The target is the microsporidian protein ECU09_1695: MLPESVSNLYKDLRSVACRFKSPAFGSYFLGKVEDDFKDIKLKSCDGKDERAIERYLEEQGKLLDVLKRQTDIYNMFYDDSSWI

The starting binder is a nanobody: EVQLVESGGGLVQPGGSLRLSCAASGFTISSYYMSWVRQAPGKGLEWIGRIDPDGTLNYNPSLKSLVTISRDNSKNTLYLQMNSLRAEDTATYYCARLAIVRENGLPLLEVYWGQGTTVTVSS

This is the structural model for those sequences.
Amino acid sequence: MLPESVSNLYKDLRSVACRFKSPAFGSYFLGKVEDDFKDIKLKSCDGKDERAIERYLEEQGKLLDVLKRQTDIYNMFYDDSSWI
Amino acid sequence: EVQLVESGGGLVQPGGSLRLSCAASGFTISSYYMSWVRQAPGKGLEWIGRIDPDGTLNYNPSLKSLVTISRDNSKNTLYLQMNSLRAEDTATYYCARLAIVRENGLPLLEVYWGQGTTVTVSS
Repeated sequence: MLPESVSNLYKDLRSVACRFKSPAFGSYFLGKVEDDFKDIKLKSCDGKDERAIERYLEEQGKLLDVLKRQTDIYNMFYDDSSWI
Repeated sequence: EVQLVESGGGLVQPGGSLRLSCAASGFTISSYYMSWVRQAPGKGLEWIGRIDPDGTLNYNPSLKSLVTISRDNSKNTLYLQMNSLRAEDTATYYCARLAIVRENGLPLLEVYWGQGTTVTVSS
């Protein structure tokens, strides 16, 4: 069983990915968040490999910080024209 | 080195007009999405508009009637023309260069900011 810290980080990542006004960026990052969560379930043997869990938490925690800043910046410059 | 230097700010009376300049160096301005943004004292950033590499213009609807963005590619300079200025247009005005870059496989928005030029609208 995955630690609650992993489940909480996953929920935060999903929430931030959904904040993108751009559907393309939102879908890309939501897909990445879902794939990474599925992957940690497999690589950690459903929470048994503590080293894999620690790497996931560190890397996904950094991703969360990046996505928080990117949603703020991107949404500031986004309009309905898909210019990027 | 990428640099953006805004100029043309100052004190202007209500109803007046002002043209801001953003001199770019280290890159070709017509190759990037370029934008103007402003920040009034004590407030958050407000997007003004963007000029695309192909010259297409997009504006904040609430400001569209008051502003015009243009560029002079021979001078590598972006411009913001503002008309019928009011006290609420008092702000620091920034130009910005926008690009999507890949960092560790992630598509991230990269923004280079100028230092800004201050416009004060006051009688």

The site is a largely aromatic and hydrophobic helical surface, with a more polar loop beside it. The binder's CDR3 loop lies across target F25, Y28, Q70, I73 and Y74, while its framework helps enclose target F77. Numbering runs sequentially along each chain, not by an antibody scheme.

Every structure and binding outcome here is a computed prediction, not a measurement. Each candidate carries substitutions in the parent, the best binder so far.

What's the verdict on L to P at position 57 with A to L at 99, where neither original residue keeps contact with the target?

Result: Neutral. Predicted binding is about unchanged, probably because both new residues also stay off the interface. The parent stays.

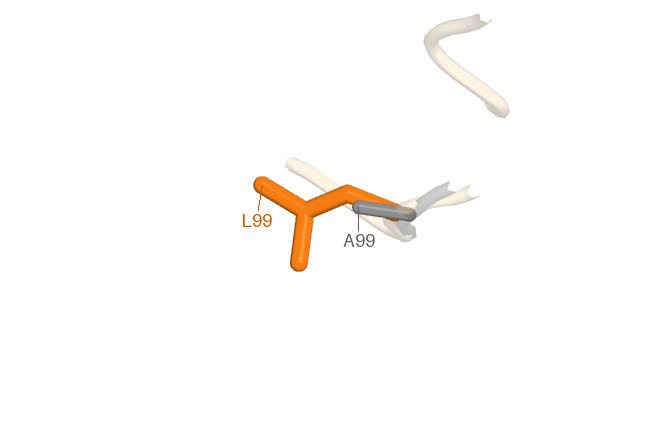
A to L at 99, old side chain gray and new orange, with no target residue (blue in other close-ups) near enough to draw. Only one of the repeated predictions is pictured each time, with dashes for its possible hydrogen bonds; only those that persist from model to model count as bonds in the text.

Binder P107 rests on target F25, Y28 and F29, and binder L109 on target I73, Y74 and W83. In which direction does P to S at 107, with L to M at 109, push binding?

Result: Downward, in the prediction. Serine keeps only Y28 of its aromatic partners, and binder R50 loses its salt bridge to target D79. A small polar residue may suit this patch poorly, though either substitution could be responsible.

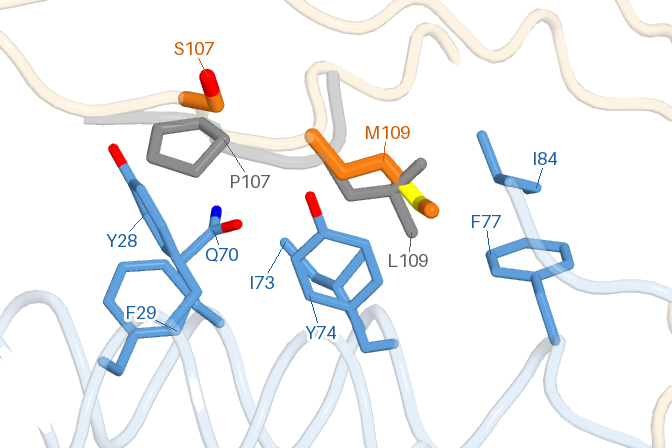
P to S at 107 and L to M at 109, near target Y28, I73 and Y74.

Binder N58 grazes target D79 and S81, and binder R102 grazes target Y28. After N to H at 58 and R to E at 102, does the binder attach better?

Result: No, it is predicted to attach about as before, so the parent stays. Histidine hydrogen-bonds to the backbone of target S81, but loss of the binder's R50 salt bridge may offset that.

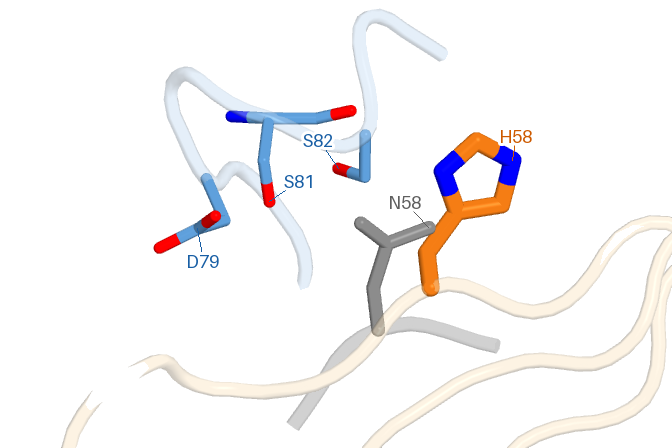
N to H at 58, near target D79, S81 and S82.

Binder I100 touches target F25, Y74 and I84, and binder L108 touches target V66 and Q70. If built, would a candidate with I to L at 100 and L to Y at 108 beat the parent?

Result: Probably not; it is expected to fall far short. No reliable bound arrangement emerges, so contacts cannot tell us why.

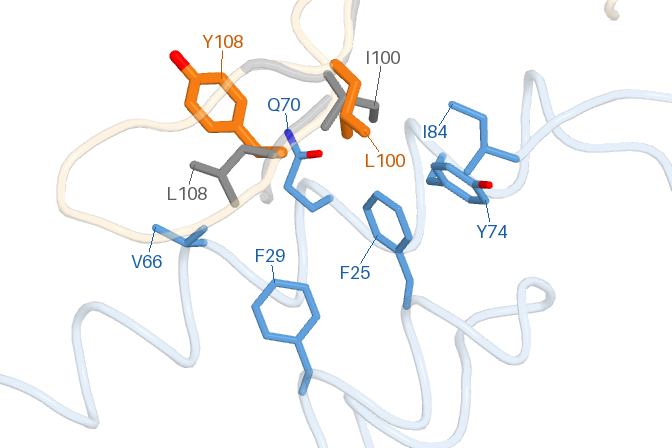
I to L at 100 and L to Y at 108, near target F25, V66 and Q70.

Binder L98 lies against target F77 and W83, and binder L109 against target I73, Y74 and W83. What's the verdict on L to Q at 98 with L to F at 109?

Result: Favourable. Predicted binding improves, and this becomes the parent. Phenylalanine reaches target F77 and keeps the backbone hydrogen bond to target Q70, while binder V111 and W113 gain target I73. Glutamine makes only glancing contact. The ring plausibly fills the hydrophobic surface better, although neither substitution is tested alone.

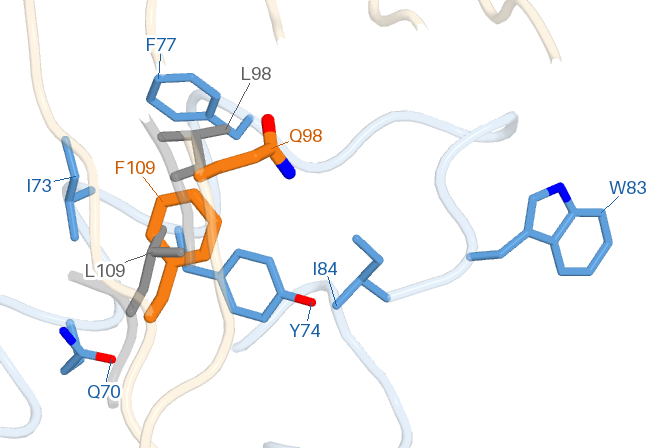
L to Q at 98 and L to F at 109, near target I73, Y74 and F77.

Binder R50 now hydrogen-bonds to target S82, and binder L108 leans on target Q70. Which way does binding move with R to F at 50 and L to W at 108?

Result: Steeply downward, as modelled, with no dependable complex. Losing a polar partner for the target's loop, or crowding position 108, could each explain it.

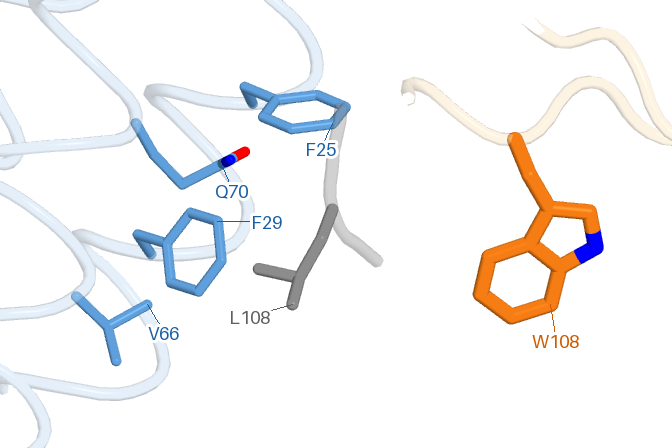
L to W at 108, overlaid on the parent's pose, near target F25, F29, V66 and Q70.

Binder L108 meets target Q70, and binder F109 covers target I73, Y74 and F77. Does L to F at 108, with F to I at 109, help the binder attach?

Result: No, predicted attachment is far poorer, and the binder's placement is uncertain. An aromatic ring apparently cannot simply move to the neighbouring position.

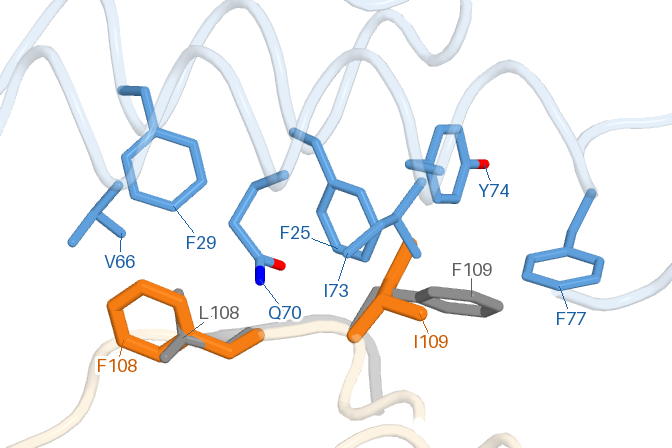
L to F at 108 and F to I at 109, near target Q70, I73 and F77.

Binder I100 contacts target F25 and I84, and binder P107 target F25, Y28 and F29. Would I to F at 100 with P to V at 107 beat the parent?

Result: Probably not; its computed binding is weaker. Phenylalanine trades target I84 for Y74, while valine keeps only target Y28, adding a backbone hydrogen bond. The ring may fit less well than isoleucine, but the two effects cannot be separated.

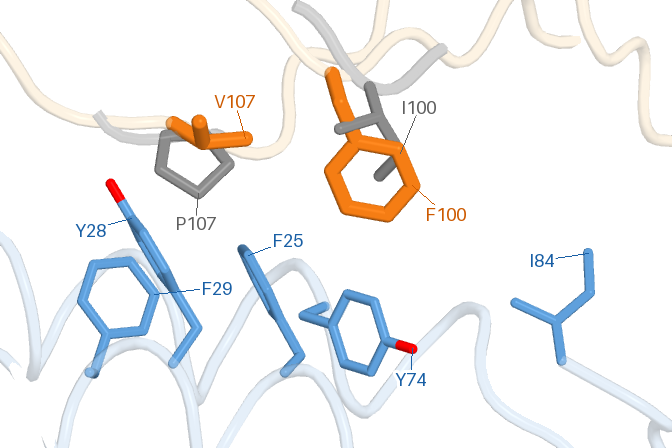
I to F at 100 and P to V at 107, near target F25, Y28 and Y74.

Binder I100 sits against target F25 and I84, and binder V111 against target I73 and F77. What's the verdict on I to F at 100 with V to M at 111?

Result: Strongly unfavourable, with much weaker predicted binding and no trustworthy arrangement. Both side chains grow, so crowding is a reasonable guess.

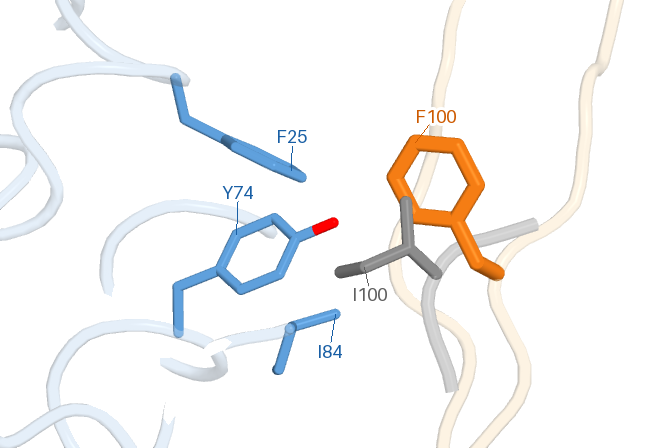
I to F at 100, near target F25, Y74 and I84.

Binder Y59 only brushes target D79, as binder G105 does target Y28. Where does Y to F at 59, with G to L at 105, push binding?

Result: Far downward, by prediction. Position 59 loses its faint contact and leucine still brushes Y28, which hardly explains the drop. Perhaps CDR3 needs glycine's backbone freedom.

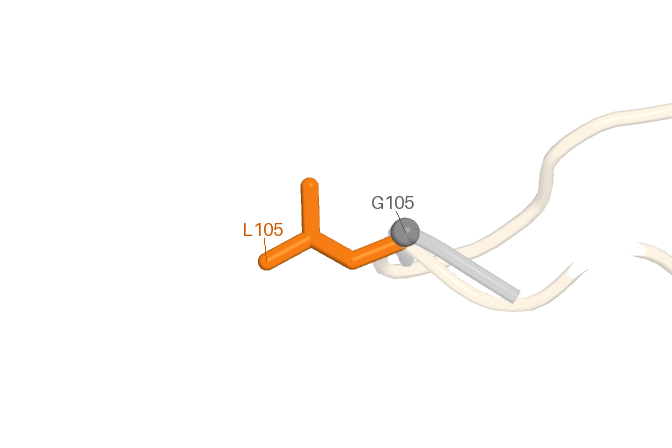
G to L at 105, with no target residue near enough to draw.

Binder I100 touches target F25 and I84, and binder G105 skims target Y28. After I to H at 100 and G to K at 105, does the binder attach better?

Result: No, it is expected to attach far less well, and no convincing complex forms. A polar ring on a hydrophobic patch, or the loss of glycine, may be responsible.

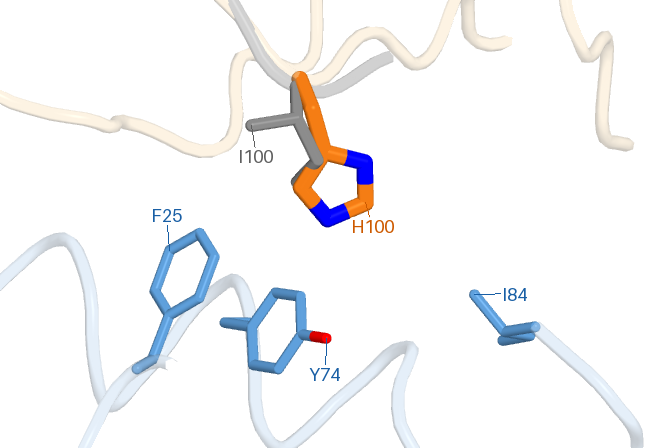
I to H at 100, near target F25, Y74 and I84.

Binder Y33 rests on target I84, and binder F109 on target I73, Y74 and F77. Were it built, would Y to D at 33 with F to L at 109 outdo the parent?

Result: Probably not; modelled binding falls far short. Aspartate makes no lasting contact, leucine misses target F77, and binder V111 and W113 lose target I73. This reverses the gains that arrived with F109, suggesting that its ring matters.

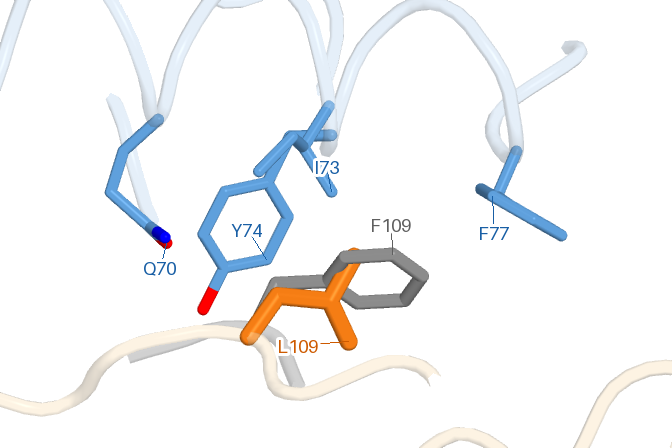
F to L at 109, near target Q70, I73, Y74 and F77.

Binder A99 has no regular partner, while binder P107 lies on target F25, Y28 and F29. What's the verdict on A to Q at 99 with P to M at 107?

Result: Favourable. Predicted binding improves, giving a new parent. Glutamine stays off the interface. Methionine touches target Y28 and hydrogen-bonds to it through the backbone, binder F109 gains target F25, and binder R50 bonds to target S81. Serine and valine made that Y28 bond too, so a larger hydrophobic side chain or the surrounding adjustments are likelier explanations.

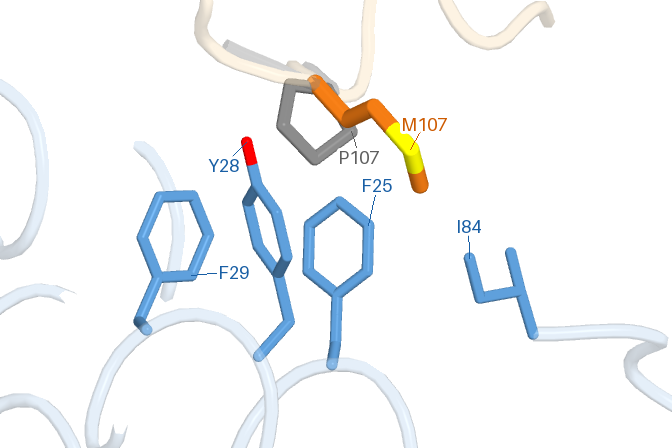
P to M at 107, near target F25, Y28, F29 and I84.

Binder S35 adjoins target F77, and binder L106 touches target K32. In which direction does S to R at 35, with L to I at 106, push binding?

Result: Sharply downward in the prediction, even though arginine forms a salt bridge with target D79 and isoleucine adds target F29. Binder positions 35 and 47 lose target F77, and binder N58 loses its bond to target S81. Arginine may disrupt the pocket around F77.

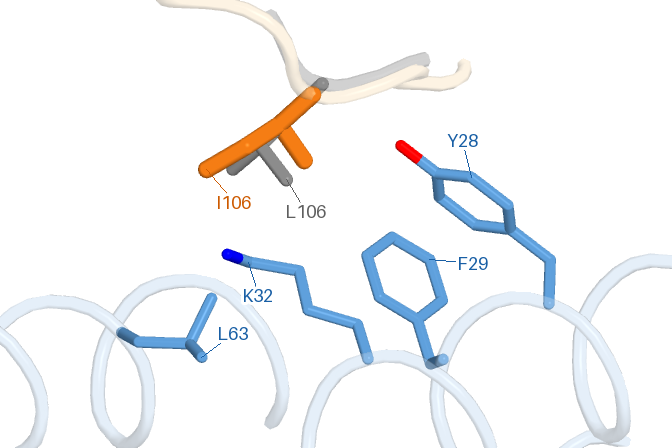
L to I at 106, near target Y28, F29, K32 and L63.

Binder S35 and F109 both meet target F77, with F109 also spanning target F25, I73 and Y74. Does the binder attach better after S to G at 35 and F to V at 109?

Result: No, computed attachment is far weaker, with no settled placement. Shrinking both residues may leave F77 poorly enclosed.

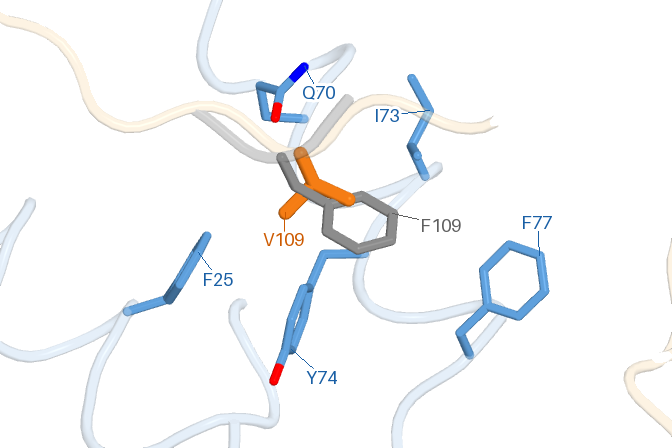
F to V at 109, near target F25, I73, Y74 and F77.

Binder Y33 now touches target W83, and binder M107 target Y28. Would a candidate with Y to D at 33 and M to I at 107 beat the parent?

Result: Most likely, yes. Predicted binding improves, and both substitutions carry forward. Isoleucine keeps the contact and backbone bond with Y28 and adds target F25, while aspartate sits free of the target. D33 also appeared in a much poorer candidate, so isoleucine's fit is the likelier cause, though unproven.

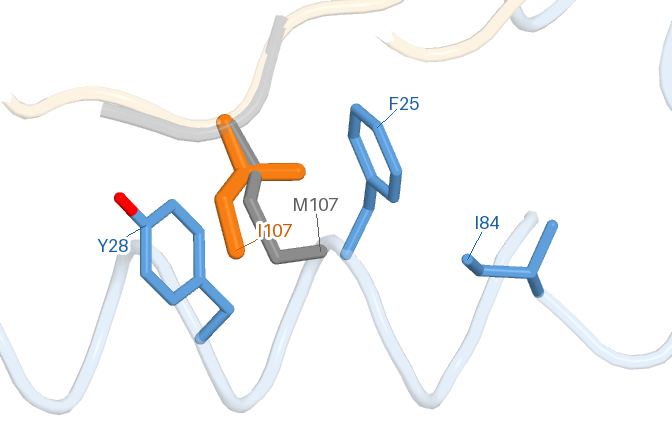
M to I at 107, near target F25, Y28 and I84.

Binder S35 still borders target F77, and binder L106 target K32. What's the verdict on S to K at 35 with L to T at 106?

Result: Unfavourable, with far weaker predicted binding and no reliable complex. Lysine, like arginine, may be too long and charged beside F77, and threonine offers less hydrophobic surface.

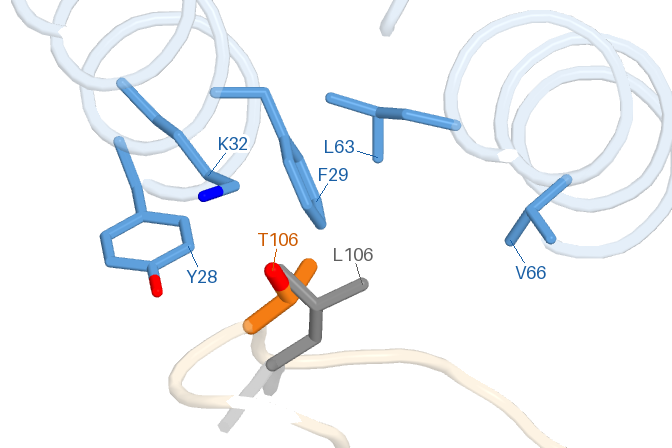
L to T at 106, near target Y28, F29 and K32.

The best design carries D33, Q98, Q99, I107 and F109, and is predicted to bind far better than the starting nanobody: EVQLVESGGGLVQPGGSLRLSCAASGFTISSYDMSWVRQAPGKGLEWIGRIDPDGTLNYNPSLKSLVTISRDNSKNTLYLQMNSLRAEDTATYYCARQQIVRENGLILFEVYWGQGTTVTVSS

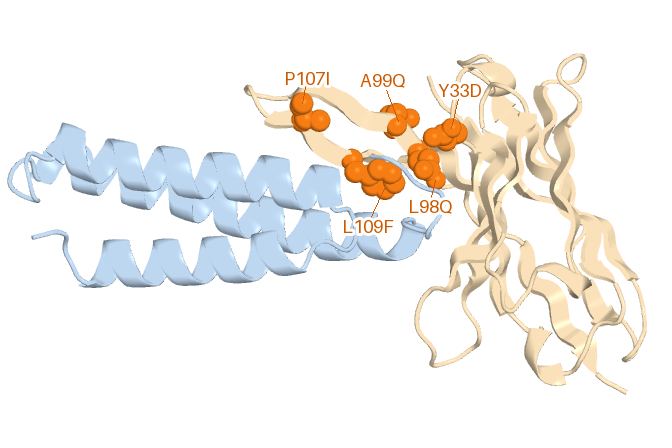
The final complex, target pale blue and binder pale orange, with side chains that differ from the start as orange spheres.

So what does this target want? The predictions favour a hydrophobic CDR3 of particular shape: phenylalanine at 109 across target F25, I73, Y74 and F77, isoleucine at 107 against target F25 and Y28, and isoleucine at 100 against target F25 and I84. Backbone hydrogen bonds from 107 and 109 reach target Y28 and Q70. Binder S35, V37, W47, A96, V111 and W113 surround target F77, while binder R50 and N58 supply polar partners for the target's loop at D79 and S81.

The predictions also favour keeping binder G105, L106 and L108. They disfavour long, positively charged residues at 35, rings at 100 or 108, and smaller side chains at 109. Since every candidate changes two positions, each of these preferences remains an inference.